The target is an RNA polymerase sigma-70 region 4 domain-containing protein. Its binding site combines helices and loops, with hydrophobic side chains alongside polar and charged ones. Our binder is a helical minibinder of 94 residues. None of these designs has been made or assayed; every structure and outcome is a prediction.

Target sequence: MSDSPLPLAATVRETLEAAPREKLPMTYQDVADALGLQPPRTIQRVAQALEILMREDAAQGRSFIAALVVSRRAPHMPARGFFELAVELERFPADSSLHAQAWRDEYQRAMTRRE

Starting binder: SDEEADDLVTQLEQVLASVSDEQPGKHRFYIHVLMAELGISYEDVAAVAAAGAGGGATELEQERAFKAVLRRFVAALRRRVRRRMRRSHRHRHQ

In silico complex, binder last:
């Protein structure tokens, strides 16, 4: 598999789109495992792919498929970088107190769009 | 596991080493993912960085300070993970 994040991003999208509802949300490690990634840089490569997917979805006016991927640690929400990028892309409000609900809404839109 | 934590620390160290002082915000998304997976508090790092940078710091200076402090947190975390791994190994062989 190429070290370029573009082919990996497409594979991550396909994985998240095909995942059964009961397997969602996936953790960053769950995504790496589903892709069969081996060290080194497994989580870094997943994160790079997710950033690409967020920019693609925003550019196309689509819900973020990356909303389906969360941290393994409580409270099991996307990492801070997801929210920062969502604000940069003008999809989430700058007020971080609104981010948990914005993410839950985005999660549901992403789930609906897959179907 | 401690082995998974050790690998995540390696990934974060490698990303941080690739960030230049001229573009300290580069790779921000990945850095935050790795911090989250390691349980490194953004707020704790930011607070230490702010104290060291002083008032009036530019955004660039703030990002540089954040990265420098984060490297220290990562180094401390590496030491703790490696110590736990060594203790676990000794117990299995005693």
């Amino acid at each position: 598999m190429s070290d370029s994040p573009l082919p990996l991003a497409a594979t991550v999208r396909e994985t998240l789109e095909a995942a059964p509802r009961e397997k969602l949300p996936m953790t960053y490690q769950d995504v790496a495992d589903a892709l069969g990634l081996q060290p080194p840089r497994t989580i870094q490569r997943v994160a790079q792919a997710l950033e690409i997917l967020m920019r693609e979805d925003a550019a196309q006016g689509r819900s973020f498929i990356a909303a389906l991927v969360v941290s393994r640690r409580a409270p099991h929400m996307p990492a801070r970088g997801f929210f920062e990028l969502a604000v940069e892309l003008e999809r989430f409000p700058a007020d971080s107190s609104l981010h948990a609900q914005a993410w839950r809404d985005e999660y549901q839109r992403a789930m609906t769009r897959r179907e | 596991s401690d082995e998974e934590a050790d690998d995540l620390v390696t990934q974060l160290e490698q990303v941080l080493a690739s960030v230049s002082d001229e573009q300290p915000g580069k790779h921000r998304f990945y850095i935050h993912v790795l911090m989250a997976e390691l349980g490194i508090s953004y707020e704790d790092v930011a607070a230490v960085a702010a104290a060291g940078a002083g008032g009036g710091a530019t955004e660039l200076e703030q990002e540089r300070a954040f990265k420098a402090v984060l490297r220290r947190f990562v180094a401390a975390l590496r030491r703790r993970v490696r110590r736990r791994m060594r203790r676990s190994h000794r117990h299995r062989h005693q």

Substitutions are always in the binder. Each mutant is built on, and compared with, the best design so far: the incumbent.

## Position 36

Binder Ala36, in helix 2, rests against target Ala79. True or false: p.Ala36Met strengthens binding?

False; predicted binding weakens, and we keep the starting design. Methionine reaches target Ser71 as well as Ala79, but binder Val15 loses target Gln44. Perhaps the longer side chain nudges the binder out of place.

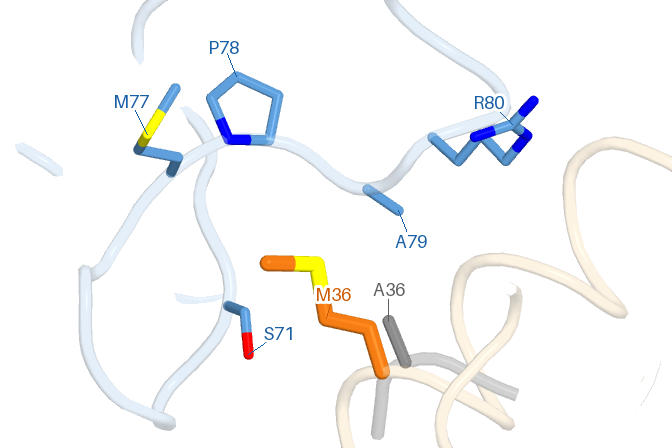
Here is p.Ala36Met, with the old side chain gray, the new one orange, and target residues, including Ser71 and Ala79, blue. In every panel, a dashed line is a polar contact in that particular model; the description keeps to bonds found in a majority of the models.

## Positions 4, 29 and 36

Binder Glu4 pairs with target Arg72, Phe29 fills a largely hydrophobic target pocket, and Ala36 meets target Ala79. What's the verdict on p.Glu4Gln + p.Phe29Ile + p.Ala36Asp?

Favorable: stronger predicted binding, and a new incumbent. Gln4 loses the salt bridge and Ile29 reaches less of the pocket, but Asp36 hydrogen-bonds to target Ser71. Binder Gln14 and Arg28 also engage target Arg41 and Glu88, respectively. These gains may outweigh the losses, though we cannot credit any one substitution.

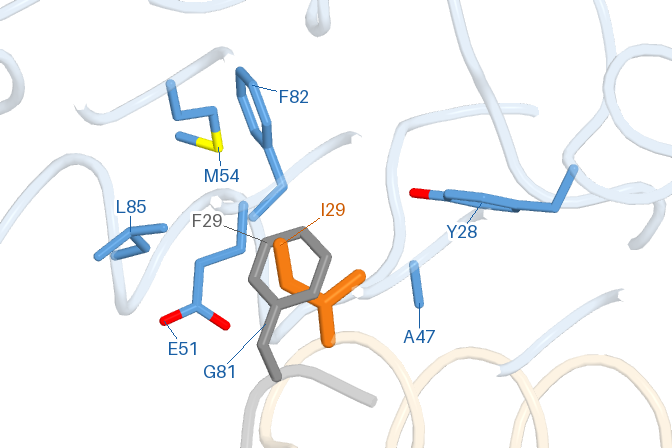
The p.Phe29Ile substitution appears with target Ala47, Met54, Phe82 and Leu85.

## Position 28

Binder Arg28 lies against target Gly81 and Leu85 and forms a salt bridge with Glu88. What would you expect from p.Arg28Ala?

Expect weaker binding; the incumbent stays. Ala28 still touches target Gly81, and its backbone hydrogen-bonds to target Glu51. In this setting, that probably fails to repay the lost charge pair.

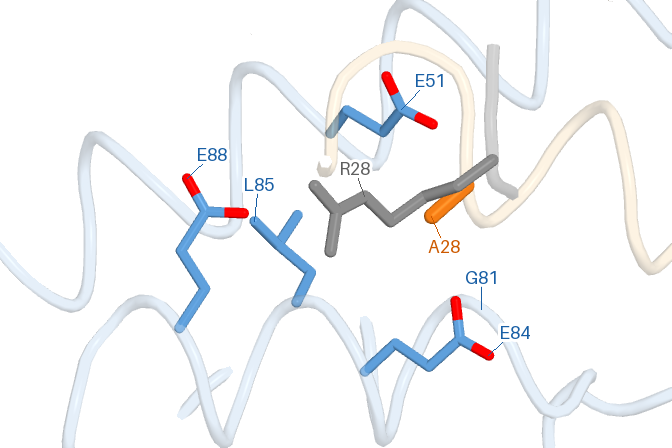
Target Glu51, Gly81, Leu85 and Glu88 accompany p.Arg28Ala.

## Positions 30, 38 and 39

Binder Tyr30 contacts target Ile43 and Gln44, while Leu38 and Gly39 graze target Arg73. Is p.Tyr30Phe + p.Leu38Glu + p.Gly39Asn an improvement?

No, it is predicted to be a long step backward, with no reliable bound arrangement to inspect. Glycine allows unusual backbone angles, so replacing it may strain the loop after helix 2, but the other substitutions could equally be responsible.

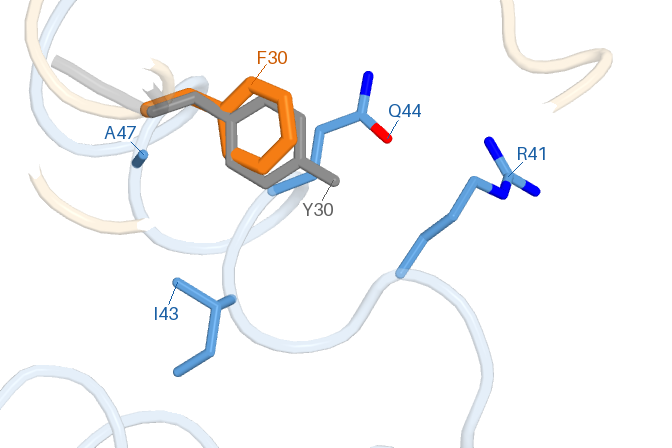
We see p.Tyr30Phe with target Ile43, Gln44 and Ala47.

## Positions 32, 36 and 38

Binder His32 leans on target Arg80 and Gly81, Asp36 bonds to target Ser71, and Leu38 brushes target Arg73. Up, down or flat: binding after p.His32Phe + p.Asp36Glu + p.Leu38Phe?

Far down in the prediction, which yields no trustworthy complex. All three side chains grow, so crowding is a plausible cause.

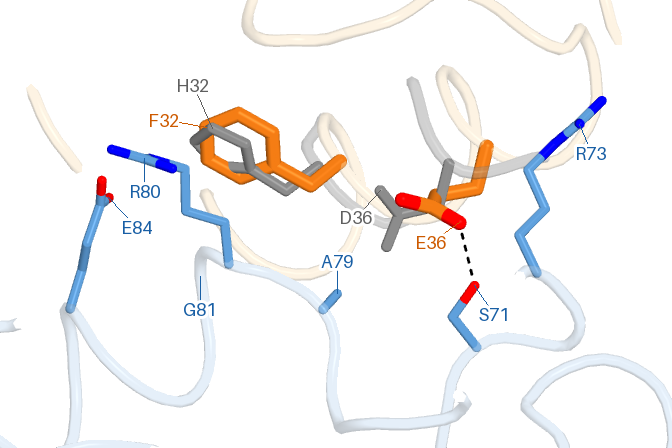
This view shows p.His32Phe + p.Asp36Glu with target Ser71, Arg80, Gly81 and Glu84.

## Positions 8, 33 and 37

Binder Leu8 currently has no stable partner, Val33 nestles against target Tyr28 and Ile43, and Glu37 pairs with target Arg72. Does p.Leu8Gly + p.Val33Arg + p.Glu37Leu sacrifice binding strength?

Yes, much predicted strength is lost, and the binder's placement becomes uncertain. Putting charge on a hydrophobic patch while removing a salt bridge likely hurts, and glycine may loosen helix 1.

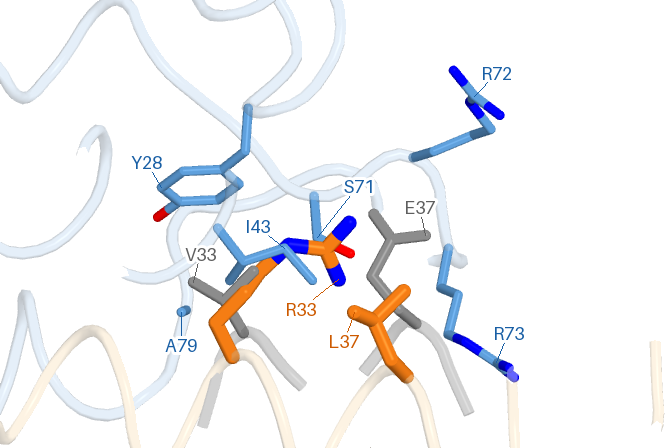
Target Tyr28, Ile43 and Arg72 are drawn with p.Val33Arg + p.Glu37Leu.

## Position 67

Binder Lys67, in helix 4, makes no lasting contact with the target. True or false: p.Lys67Tyr strengthens binding?

False; modelled binding is far weaker. Tyrosine finds no partner either, so the contacts do not explain this result.

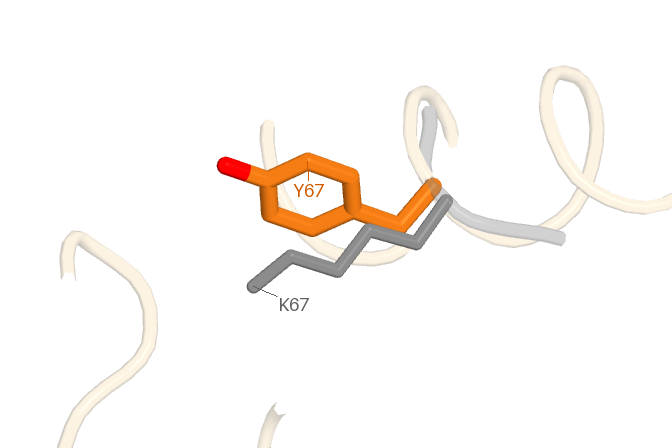
The p.Lys67Tyr substitution has no target residue near enough to draw.

## Positions 29, 33 and 36

Binder Ile29 touches target Ala47, Glu51, Gly81 and Phe82. Val33 meets target Tyr28 and Ile43, and Asp36 bonds to target Ser71. What's the verdict on p.Ile29His + p.Val33Ile + p.Asp36Ser?

Unfavorable: much weaker predicted binding. His29 hydrogen-bonds to target Glu51 but leaves Ala47 and Phe82. Ile33 adds target Ala47 and Ala79, and Ser36 keeps the bond to Ser71. A polar ring may suit the pocket poorly, although the binder also loses links to target Arg41 and Glu88.

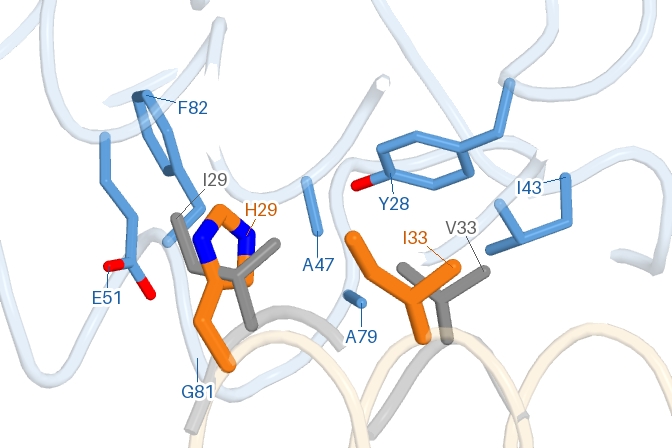
Here p.Ile29His + p.Val33Ile appears with target Tyr28, Ile43, Glu51 and Phe82.

## Positions 14, 33 and 42

Binder Gln14 hydrogen-bonds to target Arg41, Val33 covers target Tyr28 and Ile43, and Tyr42, in helix 3, lies against target Arg80. What would you expect from p.Gln14Val + p.Val33Glu + p.Tyr42Thr?

Expect far weaker binding. No dependable complex emerges. One suspect is Glu33, since burying a carboxylate against hydrophobic groups is costly.

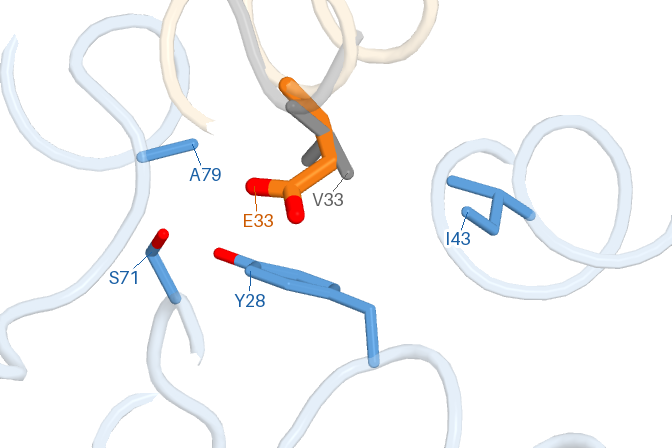
Target Tyr28, Ile43, Ser71 and Ala79 accompany p.Val33Glu.

## Positions 8, 29 and 42

Binder Leu8 still lacks a steady partner, Ile29 occupies the pocket, and Tyr42 contacts target Arg80. Does p.Leu8Pro + p.Ile29Thr + p.Tyr42His improve on the incumbent?

No, computed binding falls steeply, and the binder cannot be placed reliably. Proline may disrupt helix 1, and threonine offers the pocket less nonpolar surface.

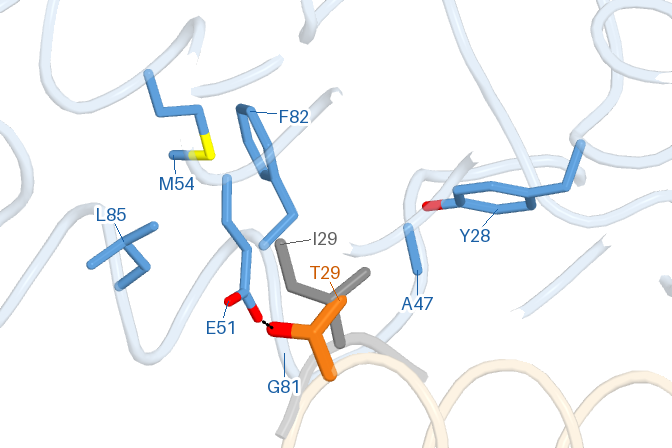
We see p.Ile29Thr with target Ala47, Glu51, Gly81 and Phe82.

## Positions 33, 39 and 42

Binder Val33 sits on target Tyr28 and Ile43, Gly39 skims target Arg73, and Tyr42 meets target Arg80. Up, down or flat after p.Val33Trp + p.Gly39Gln + p.Tyr42Gln?

Predicted binding goes sharply down, without a credible bound structure. Tryptophan is hydrophobic but may be too large for valine's place; its effect is not isolated here.

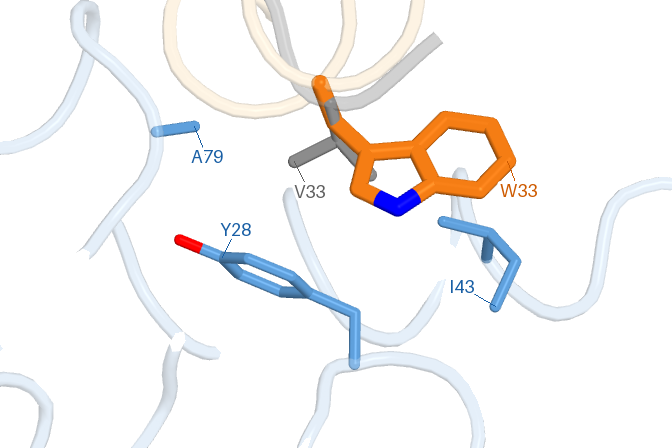
The p.Val33Trp substitution is shown with target Tyr28, Ile43 and Ala79.

## Positions 28, 29 and 30

Our incumbent is still the second mutant. Its Arg28 pairs with target Glu88, Ile29 sits in the pocket, and Tyr30 touches target Ile43 and Gln44. Does p.Arg28Ala + p.Ile29Phe + p.Tyr30Gln sacrifice strength?

No, predicted strength improves, and this becomes the incumbent. Ala28 has no stable contact, the restored Phe29 reaches target Met54 and Leu85, and Gln30 lies against target Ala47 and Gln48. Binder Leu8 and Gln11 regain contacts too. Since p.Arg28Ala alone is unfavorable, its companions probably supply the gain, perhaps through a better-filled pocket.

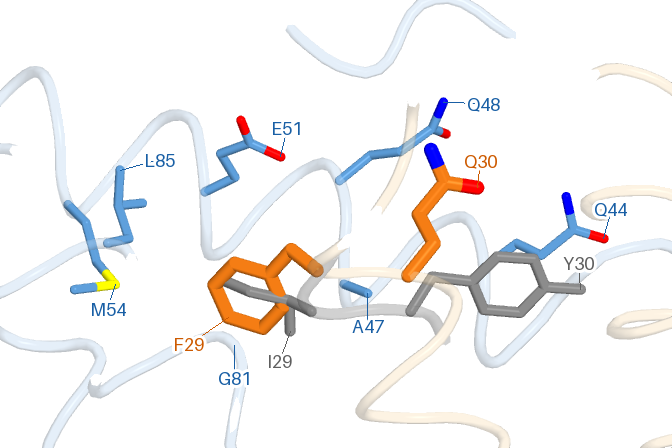
Here is p.Ile29Phe + p.Tyr30Gln with target Ala47, Gln48, Met54 and Leu85.

## Positions 38, 39 and 42

Binder Leu38 and Gly39 only just reach target Arg73, and Tyr42 rests on target Arg80. True or false: p.Leu38Trp + p.Gly39Arg + p.Tyr42Gln strengthens binding?

False; predicted binding is much weaker. Trp38 finds no steady partner, and Arg39 lands near target Arg72. Repulsion between those positive charges may outweigh the hydrogen bond that Gln42 gains with target Arg80.

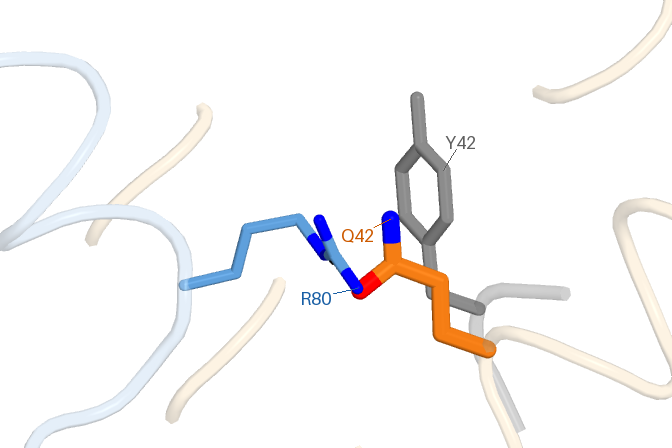
Target Arg80 is drawn with p.Tyr42Gln.

## Positions 34, 36 and 37

Binder Leu34 touches target Ile43, and Asp36 meets target Ser71, Arg73 and Ala79. Binder Glu37 lies against target Tyr28 and bonds to Arg72 and Arg73. What's the verdict on p.Leu34Phe + p.Asp36Gln + p.Glu37Gly?

Strongly unfavorable in the prediction, with the binding geometry unresolved. Glycine removes a well-connected side chain and may fray helix 2, while the larger neighbors may crowd the site.

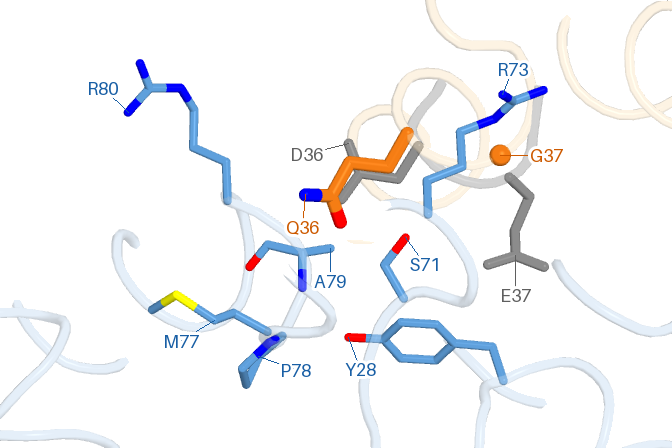
This view shows p.Asp36Gln + p.Glu37Gly with target Tyr28, Ser71, Arg73 and Ala79.

## Positions 15, 37 and 43

Binder Val15 touches target Gln44, Glu37 spans target Tyr28, Arg72 and Arg73, and Glu43 grazes target Arg80. What would you expect from p.Val15Ile + p.Glu37Asp + p.Glu43Arg?

Expect weaker binding. Ile15 keeps its contact, while Arg43 has no stable one. Asp37 retains its backbone's hydrogen bonds but loses the packing and salt bridge. Aspartate carries the same charge with one carbon less, so reach may matter here.

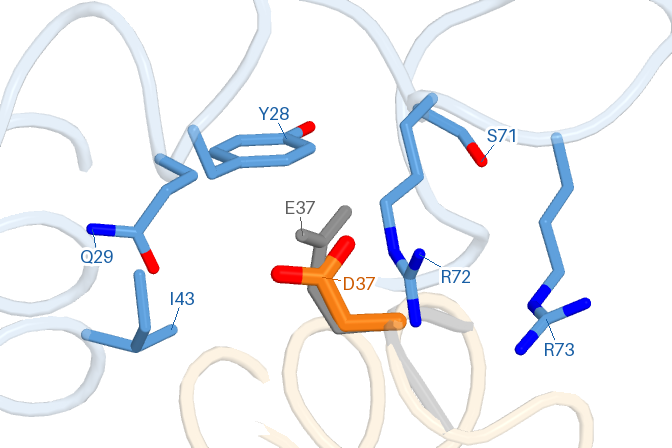
We see p.Glu37Asp with target Tyr28, Arg72 and Arg73.

## Position 32

Binder His32 contacts target Arg80 and Gly81, hydrogen-bonding to the latter's backbone. Is p.His32Asn an improvement?

No, predicted binding is on par, and histidine stays. Asn32 keeps both contacts and bonds to target Glu84 instead, apparently an even trade.

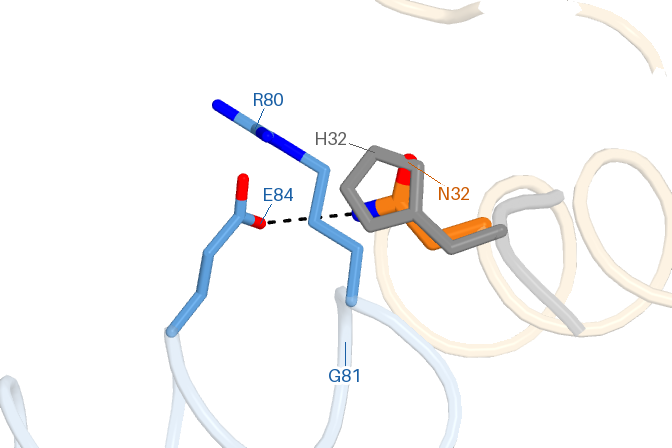
Target Arg80, Gly81 and Glu84 accompany p.His32Asn.

## Position 36 again

Binder Asp36 sits against target Ser71 and Ala79, its backbone bonded to target Arg73. Up, down or flat after p.Asp36Ala?

Up, by prediction, and we carry it forward. Ala36 touches only target Ala79, while binder Glu37 gains a hydrogen bond to target Ser71 and gives up its salt bridge with Arg72. A small side chain may let its neighbor settle against the loop. Aspartate arrives in a favorable trio, yet here the design does better without it.

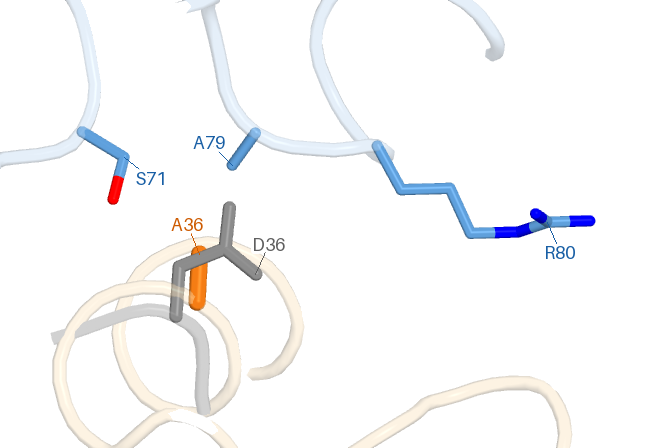
Here is p.Asp36Ala with target Ser71, Ala79 and Arg80.

## Positions 11, 33 and 37

Binder Gln11 hydrogen-bonds to the target backbone from Thr42 to Gln44. Binder Val33 meets target Tyr28 and Ala47, and Glu37 holds the target's Ser71 to Arg73 loop. Does p.Gln11Trp + p.Val33Tyr + p.Glu37Leu sacrifice strength?

Yes, the predicted loss is large. The binder docks differently: Trp11 and Leu37 have no lasting partners, and Tyr33 merely brushes target Arg104 and Gln108. Losing both polar side chains while adding bulk probably undoes the original fit.

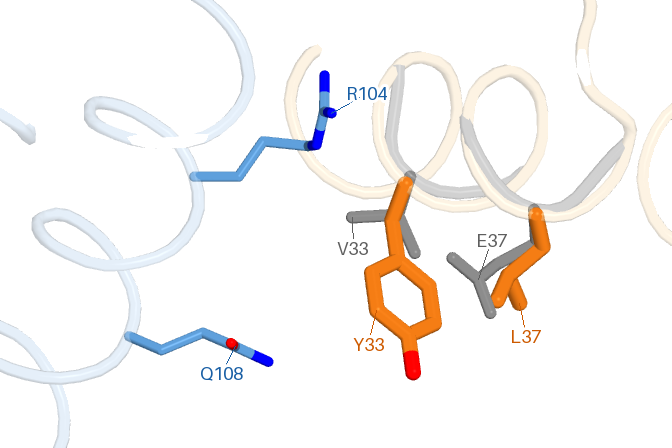
With the incumbent overlaid on the mutant, p.Val33Tyr + p.Glu37Leu appears with target Arg104 and Gln108.

## What the target wants

The best design is the p.Asp36Ala mutant: SDEQADDLVTQLEQVLASVSDEQPGKHAFQIHVLMAELGISYEDVAAVAAAGAGGGATELEQERAFKAVLRRFVAALRRRVRRRMRRSHRHRHQ

It differs from the start by p.Glu4Gln + p.Arg28Ala + p.Tyr30Gln and is predicted to bind far better, with a confidently modelled interface. Of those three residues, only Gln30 holds a steady contact, hydrogen-bonding to target Gln44 and lying against Ala47 and Gln48, but no mutant isolates its contribution.

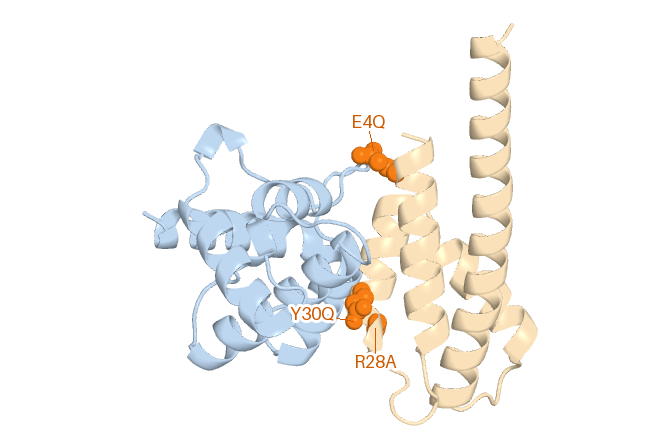
The final complex shows the target in pale blue, the binder in pale orange, and side chains that differ from the start as orange spheres.

The predictions favor an interface centered on binder helix 2. It offers a large hydrophobic Phe29 to the pocket around target Met54, Phe82 and Leu85, a compact nonpolar Val33 to target Tyr28, and a small Ala36 and long, polar Glu37 to the target loops. Glutamine fits at position 30, and either histidine or asparagine serves at 32.

On the flanks, binder Gln11 bonds to the target backbone, Leu8 and Leu34 cover target Ile43, and Tyr42 and Glu43 engage target Arg80.

The predictions disfavor methionine or aspartate at binder position 36 relative to alanine, and tyrosine at 67. With less certainty, because these substitutions come in groups, they also argue against polar residues at 29, charged or aromatic ones at 33, a shortened or nonpolar residue at 37, positive charge near target Arg72, and glycine or proline within the contacting helices.